A phenylalanine on a strand of the target offers its ring to the binder, with a methionine-bearing loop and an arginine-rich helix elsewhere in the same site. The target is a DUF4258 domain-containing protein from Caldilineaceae, possibly just one domain of it, and the binder is a 125-residue nanobody.

Target sequence: MTVKFTLHASRRMVQRRVSEQVVLDTIDSPDDIVIGEMGESIAIRRHLRDEIRVVYEENPDGVYVVFTVIRTRISEQGDD

Starting nanobody: QVQLQESGGGLVQAGGSLRLSCAASGRTFDIFLMGWFRQAPGKEREFVAAIFLDFGSTKYVDSVKGRFTISRDNSKNTVYLEMNSLKPEDTAVYYCGALVFDDDGRSPEDLTTYWGQGTQVTVSS

This is the structural model for those sequences.
């Protein structure tokens, strides 16, 4: 799997402490994939108390371009 | 902030052609995806076409494939929808949309969608 990161995605990975390996794992083994409002692909992977969202596109050559990475704490984990 | 202005709508006979334009202004460097949606009377808004700015790759709804072409002119920050072989069922208000990175860094959603006000396309039989 070949992955390229936009400048924006690289900046967000640093800010949100998301490693390249976590991004690759999210694209390769997502819990869910959703299509955003404008047709963008979003891979979603839940890990412990966090949700990782990777906004990406796969071009015809099999290269993935990562546009941004979103990391949020799962607030509903403790709701029983 | 991004502002979107559609133009080029109008009345055309079936089999005819129209070209829609969407001019983006404001923080246009932050746009990574632009596209077109349409809404016919009594129907939900539906996706028509989109173009990804990094690769220039395009996506279309099946009903317009082979008839519509989306393109971008980077020198003008304008996206076009070339519509050929128009049918009465293409009649709708066409909206331009842009997906923009949210640069404040605090949003759980990194992305904001901006919409134009729409342009009417009417295809008569």
């Amino acid at each position: 799997m070949t992955v390229k990161f936009t400048l924006h995605a690289s900046r967000r990975m640093v800010q949100r402490r998301v490693s390249e390996q976590v991004v690759l794992d999210t694209i390769d083994s997502p819990d869910d994939i959703v299509i955003g409002e404008m047709g963008e692909s979003i891979a979603i992977r839940r890990h412990l108390r966090d949700e990782i969202r990777v906004v990406y596109e796969e071009n015809p050559d099999g290269v993935y371009v990562v546009f941004t990475v979103i990391r949020t704490r799962i607030s509903e984990q403790g709701d029983d | 902030q991004v502002q979107l202005q559609e133009s080029g709508g109008g009345l055309v006979q079936a089999g005819g052609s129209l070209r829609l334009s969407c001019a983006a202004s404001g923080r246009t460097f932050d746009i990574f995806l632009m596209g077109w949606f349409r809404q016919a009377p009594g129907k939900e808004r539906e996706f028509v076409a989109a173009i990804f700015l990094d690769f220039g790759s395009t996506k279309y709804v099946d009903s317009v494939k082979g008839r519509f072409t989306i393109s971008r002119d980077n020198s003008k920050n304008t996206v076009y929808l070339e519509m050929n072989s128009l049918k009465p069922e293409d009649t709708a208000v066409y909206y331009c949309g842009a997906l923009v990175f949210d640069d404040d860094g605090r949003s759980p959603e990194d992305l904001t969608t901006y919409w134009g006000q729409g342009t009417q396309v009417t295809v008569s039989s």

The structures and outcomes here are all computed, so each verdict rests on a modelled interface and not on an experiment. Residues are numbered sequentially along each chain, without an antibody numbering scheme. Each round alters the running best, which is initially the starting nanobody.

## Round 1: position 52

The change is alanine in place of Phe52, a CDR2 residue that lies against the target's Glu57 and Phe67. In the model, it seems to leave affinity intact and is not kept. Alanine still reaches Phe67, while the binder's Asp54 and Phe55 find contacts among target residues 4 to 6, which may compensate for the missing ring.

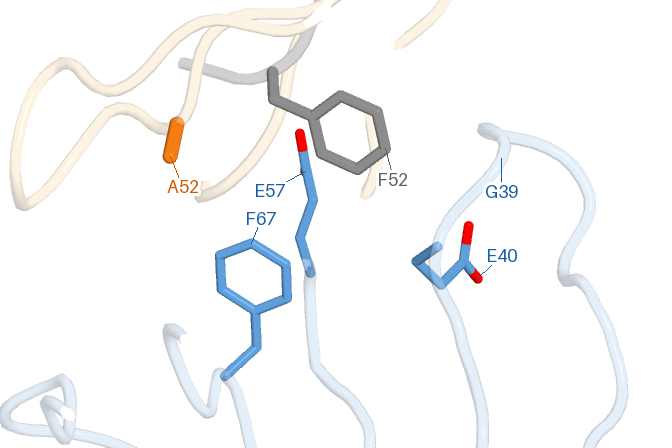
Alanine in place of Phe52 near the target's Glu57 and Phe67, with the old side chain gray, the new one orange and target residues blue. Only one of the repeated predictions is pictured each time, with dashes for its possible hydrogen bonds; the text follows the consensus of the predictions, so the two can differ.

## Round 2: positions 32 and 99

Serine goes in place of Phe32 in CDR1, and isoleucine in place of Leu99 in CDR3. The old residues touch the target's Phe67 and its Met38 and Glu40, respectively. Predicted binding deteriorates versus the running best, and both changes are dropped. Neither new residue can be placed with confidence. Losing a contact between aromatic rings is a plausible cause, but the pair cannot be separated.

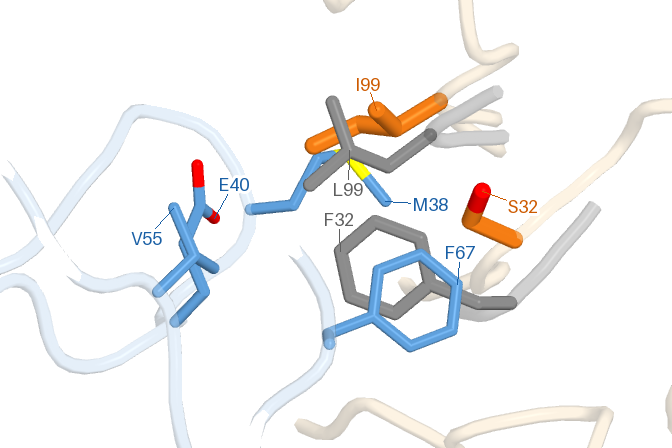
Serine in place of Phe32 and isoleucine in place of Leu99, with the target's Met38, Glu40 and Phe67.

## Round 3: position 55

This round puts valine in place of Phe55, which rests on the target's Asn59 and Val65 from CDR2. By prediction, this is probably a neutral change, and the running best stands. Valine meets the target's Phe67 instead, apparently trading one nonpolar contact for another.

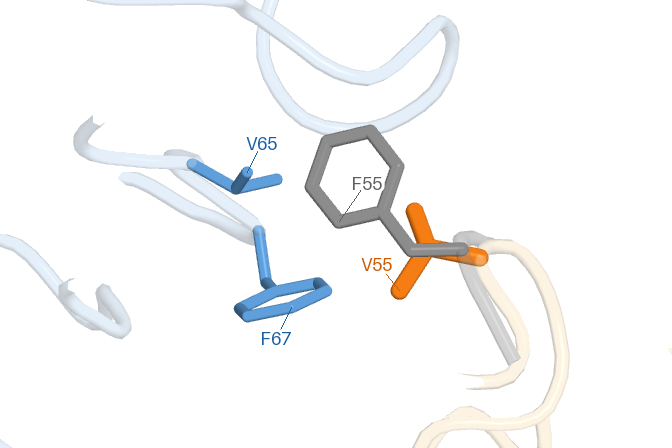
Valine in place of Phe55 near the target's Val65 and Phe67, with the old binder overlaid on the new pose.

## Round 4: position 99

Valine comes in place of Leu99, the CDR3 neighbor of the target's Met38 and Glu40. The variant is predicted to keep the affinity of the running best, and is set aside. Valine holds Met38, the binder's Phe52 picks up Glu40, and its Thr113 leaves Met38. A shorter, branched side chain seems sufficient here, which casts suspicion on the serine of round 2.

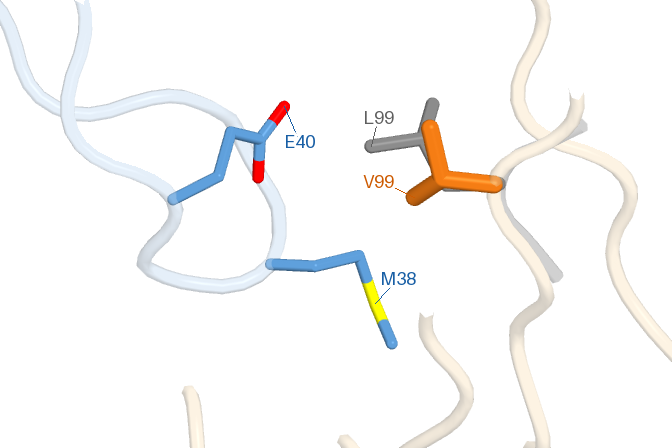
Valine in place of Leu99, beside the target's Met38 and Glu40.

## Round 5: positions 32 and 108

The changes are lysine in place of Phe32, which contacts the target's Phe67, and serine in place of Pro108, which grazes its Ile70 and Thr72 from CDR3. Bearing both, the modelled binder binds less strongly, so neither is retained. Neither new residue keeps a stable contact. Both polar replacements of Phe32 accompany a setback, suggesting that Phe67 prefers a nonpolar partner, although each comes with a second change.

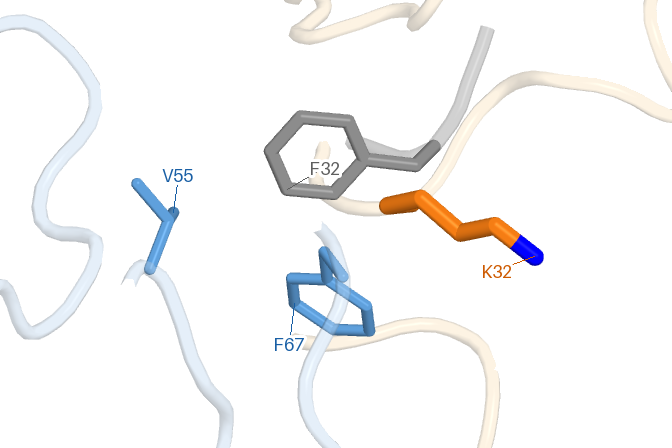
Lysine in place of Phe32, with the target's Val55 and Phe67.

## Round 6: position 97

Here proline stands in place of Gly97, a CDR3 residue that only brushes the target's Met38. This is expected to leave binding as is, and glycine stays. Proline settles against Met38, but the binder's Leu99, Thr113 and Trp115 all lose it, so the gain and losses may cancel.

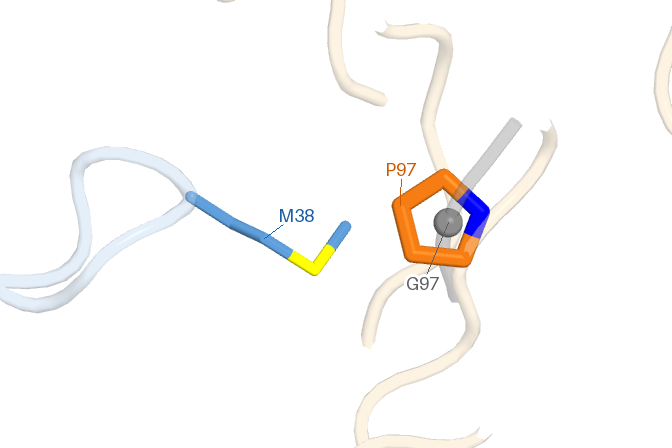
Proline in place of Gly97, beside the target's Met38.

## Round 7: positions 54 and 107

Leucine goes in place of Asp54 in CDR2, and threonine in place of Ser107 in CDR3. The aspartate lies against the target's Phe67, and the serine skims its Arg16. In the model, the pair seems to diminish affinity and is discarded. Leucine keeps the Phe67 contact, while threonine has no lasting partner. These small differences do not explain the decline.

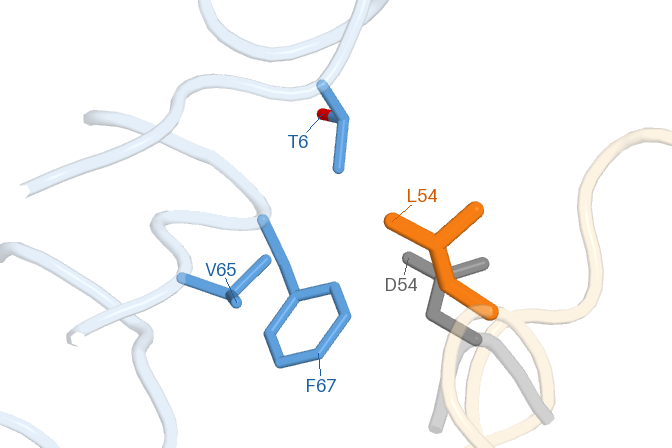
Leucine in place of Asp54, with the target's Thr6, Val65 and Phe67.

## Round 8: position 105

The change is asparagine in place of Gly105, a CDR3 residue in glancing contact with Arg12 and Arg16 on the target's helix. Computed binding holds steady versus the running best, which remains unchanged. Asparagine merely grazes the target's Gln15, probably too lightly to matter.

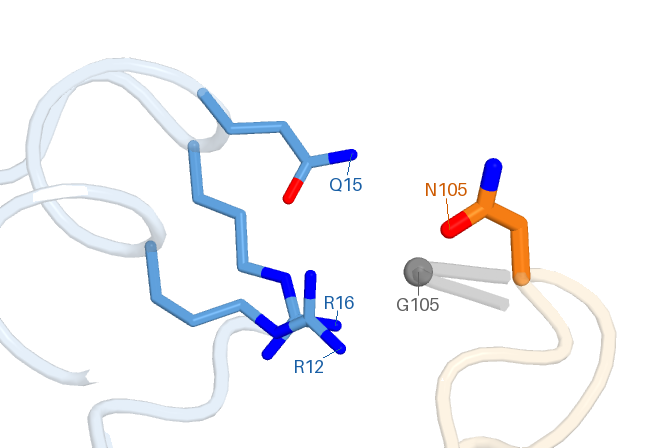
Asparagine in place of Gly105, near the target's Arg12, Gln15 and Arg16.

## Round 9: positions 33 and 108

Isoleucine comes in place of Leu33, which touches the target's Met38 from CDR1, and valine in place of Pro108, loosely beside its Ile70 and Thr72. The prediction is of a probably neutral pair, and it is not adopted. Isoleucine reaches Met38 and Glu40, and valine rests on Thr72. The binder's Thr113 and Trp115 lose Met38, perhaps offsetting those gains.

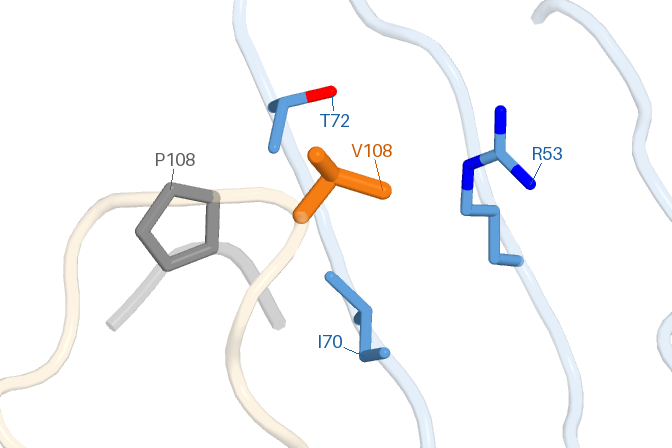
Valine in place of Pro108, with the target's Arg53, Ile70 and Thr72.

## Round 10: positions 55 and 105

This round puts tyrosine in place of Phe55, against the target's Asn59 and Val65, and valine in place of Gly105, at the fringe of its Arg12 and Arg16. The variant is predicted to match the running best in affinity and goes no further. Tyrosine spans the target's Thr6, Val65 and Phe67, while valine touches Gln15 and forms a backbone hydrogen bond with Arg16. The binder's Phe101 loses Phe67, so contacts may be redistributed more than strengthened.

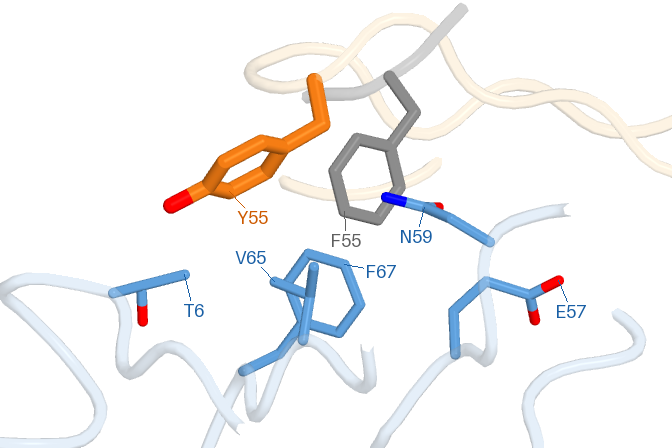
Tyrosine in place of Phe55, among the target's Thr6, Asn59, Val65 and Phe67.

## Round 11: positions 55 and 105

Tyrosine in place of Phe55 is now paired with proline in place of Gly105. As before, the old residues touch the target's Asn59 and Val65 and graze its helix arginines, respectively. Bearing these changes, the modelled binder binds with unchanged strength, and neither is kept. The new residues make the same contacts as in round 10. This time the binder's Phe101 keeps Phe67, so the contacts do not explain the absence of a gain.

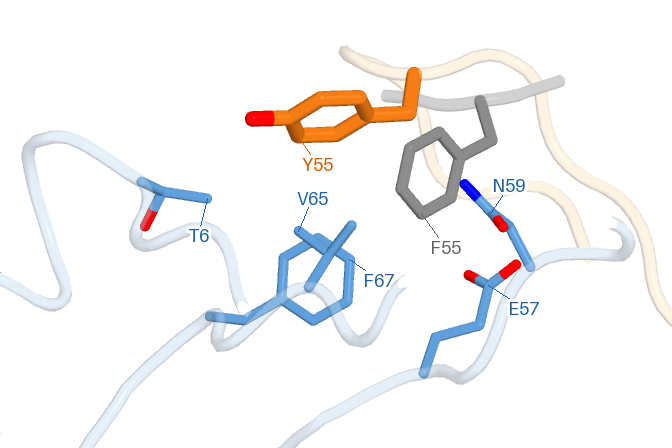
Tyrosine in place of Phe55, with the target's Thr6, Glu57, Val65 and Phe67.

## Round 12: positions 55 and 101

Glycine goes in place of Phe55, removing the ring beside the target's Asn59 and Val65. Proline goes in place of Phe101, which lies against the target's His8, Phe67 and Thr68 from CDR3. The pair is expected to improve binding and becomes the running best.

Glycine only brushes the target's Asn59 and Pro60, and proline keeps just His8. However, the binder's Asp54 gains Val65 and a salt bridge to Lys4, and its Phe52 reaches Glu40. Glycine frees a backbone and proline restrains one, so the loops may seat better, though neither change can take sole credit.

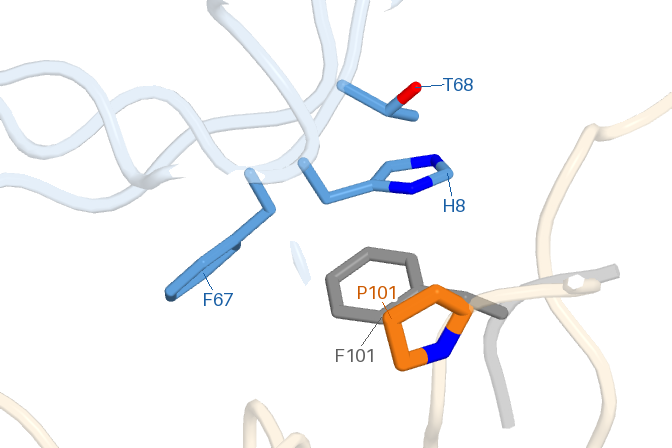
Proline in place of Phe101, near the target's His8, Phe67 and Thr68.

## Round 13: positions 54 and 105

The changes are isoleucine in place of Asp54 and leucine in place of Gly105. The aspartate now has a salt bridge to the target's Lys4, contact with Val65 and a backbone hydrogen bond to Asn59, while the glycine skims Arg12. In the model, the pair seems to enhance affinity, and both are carried forward.

Isoleucine retains only Val65. Leucine lies along the target's Arg11 and Arg12, whose side chains have nonpolar stems, and its backbone hydrogen-bonds to Gln15. The binder's Asp103 gains a hydrogen bond to His8, and the backbones of its Ser107 and Glu109 bond to Arg12. A closer fit of CDR3 to the helix may outweigh the lost salt bridge, but the changes are not tested separately.

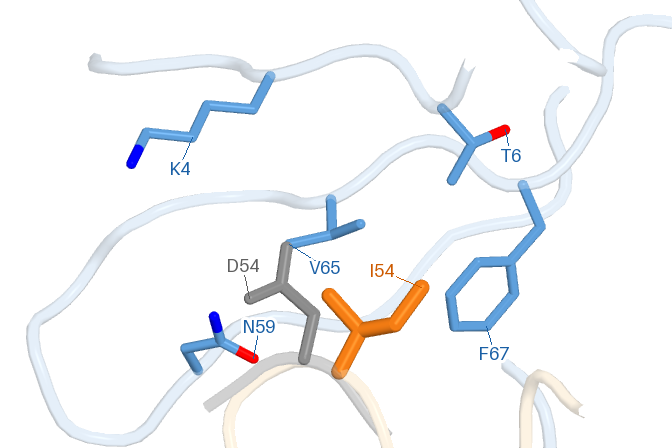
Isoleucine in place of Asp54, with the target's Lys4, Asn59, Val65 and Phe67.

## Round 14: positions 33 and 110

Tyrosine comes in place of Leu33, beside the target's Met38, and tryptophan in place of Asp110 in CDR3. The aspartate forms salt bridges with the target's Arg12 and Arg16, hydrogen-bonds to His8 and Thr68, and touches Ile70. Predicted binding deteriorates sharply versus the running best, and both changes are rejected.

Tyrosine spreads over the target's Met38, Gly39 and Glu40, but tryptophan finds no stable contact, and the hydrogen bonds gained by the binder's Asp103 and Ser107 vanish. Removing the negative charge that pairs with the arginines is the likelier cause, although tyrosine may contribute.

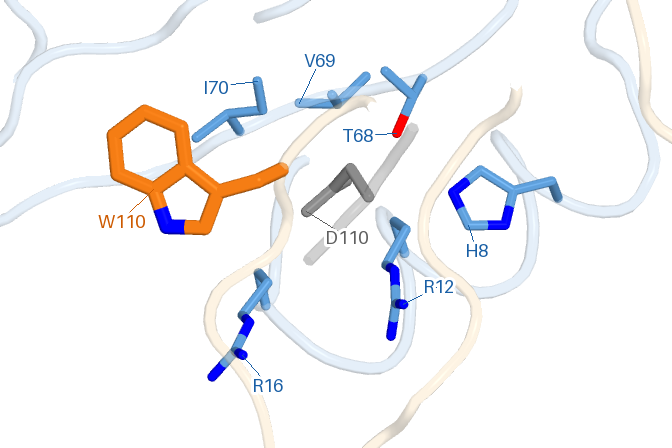
Tryptophan in place of Asp110, near the target's Arg12, Arg16, Thr68 and Ile70.

## Round 15: position 33

The change is valine in place of Leu33, which rests on the target's Met38. The result is probably a much better binder, by prediction, and becomes the running best.

Valine touches both Met38 and the target's Phe67. The binder's Phe52 gains Gly39, its Ser57 hydrogen-bonds to the backbone of Glu58, and its Trp115 shifts from Met38 to Glu37. The shorter side chain may let the surfaces settle closer. Branching alone seems insufficient, since isoleucine brought no gain in round 9, albeit in a different background.

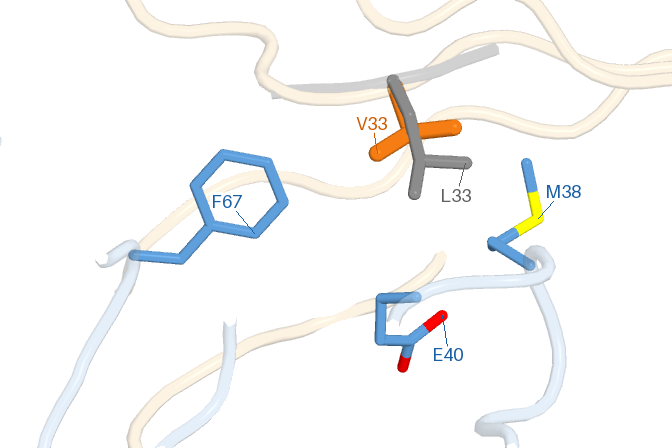
Valine in place of Leu33, with the target's Met38, Glu40 and Phe67.

## Round 16: position 101

Leucine goes in place of Pro101, which contacts the target's His8. The variant is predicted to lose much affinity, so proline stays. Leucine adds a contact with Phe67, but the binder's Phe32 loses Thr6, Val33 loses Phe67 and Ile54 loses Val65. A longer side chain may, like the original phenylalanine, keep the neighbors from their closest fit, and proline's restraint on the loop is also gone.

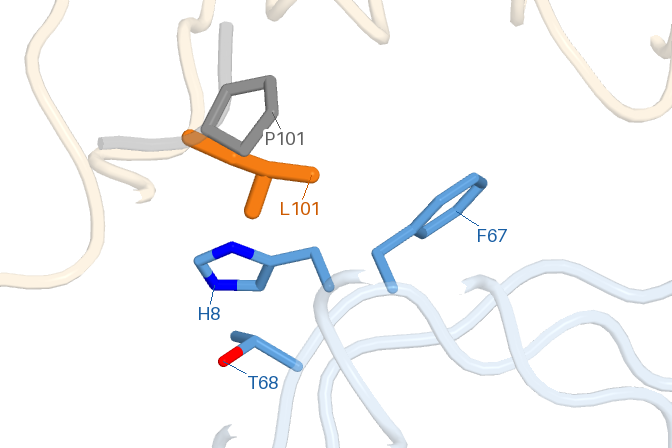
Leucine in place of Pro101, beside the target's His8, Phe67 and Thr68.

## Round 17: positions 101 and 102

Leucine in place of Pro101, next to the target's His8, is joined by asparagine in place of Asp102, which grazes His8 and Arg12. Bearing both, the modelled binder binds far less strongly, and the running best stands. Leucine again touches His8 and Phe67, and the asparagine backbone bonds to Arg12. The binder's Phe32 and Val33 suffer the same losses as in round 16, which suggests that leucine is again responsible.

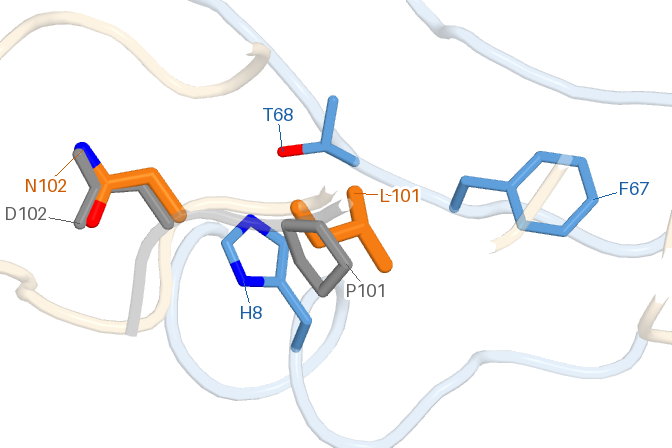
Leucine in place of Pro101 and asparagine in place of Asp102, with the target's His8, Phe67 and Thr68.

## The resulting design

The overall best comes from round 15 and carries Val33, Ile54, Gly55, Pro101 and Leu105. Its interface is modelled with confidence, and it is predicted to bind far better than the starting nanobody.

Final sequence: QVQLQESGGGLVQAGGSLRLSCAASGRTFDIFVMGWFRQAPGKEREFVAAIFLIGGSTKYVDSVKGRFTISRDNSKNTVYLEMNSLKPEDTAVYYCGALVPDDDLRSPEDLTTYWGQGTQVTVSS

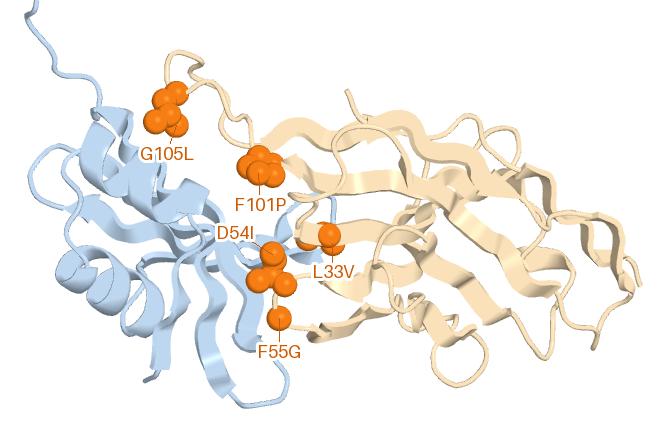
The whole final complex, with the target pale blue, the binder pale orange and side chains that differ from the start as orange spheres.

## What the target wants

Around the target's Phe67, the predictions favor nonpolar side chains that fit together: the binder's Phe32, Val33, Phe52 and Ile54, although the ring at 52 appears dispensable in the starting design. Val33 also joins the binder's Phe37, Leu99 and Thr113 around the target's Met38. Compact residues are favored at binder positions 33 and 101, as is glycine at 55, whose backbone bonds to the target's Glu57.

At the target's helix, the predictions favor the acidic Asp110 against Arg12 and Arg16, the nonpolar Leu105 along Arg11 and Arg12, and hydrogen bonds from the CDR3 backbone.

They argue most clearly against leucine at binder position 101 and, on the evidence of paired changes, against polar residues at 32 or a bulky, uncharged one at 110. An added contact appears worthwhile only if the neighbors keep their fit.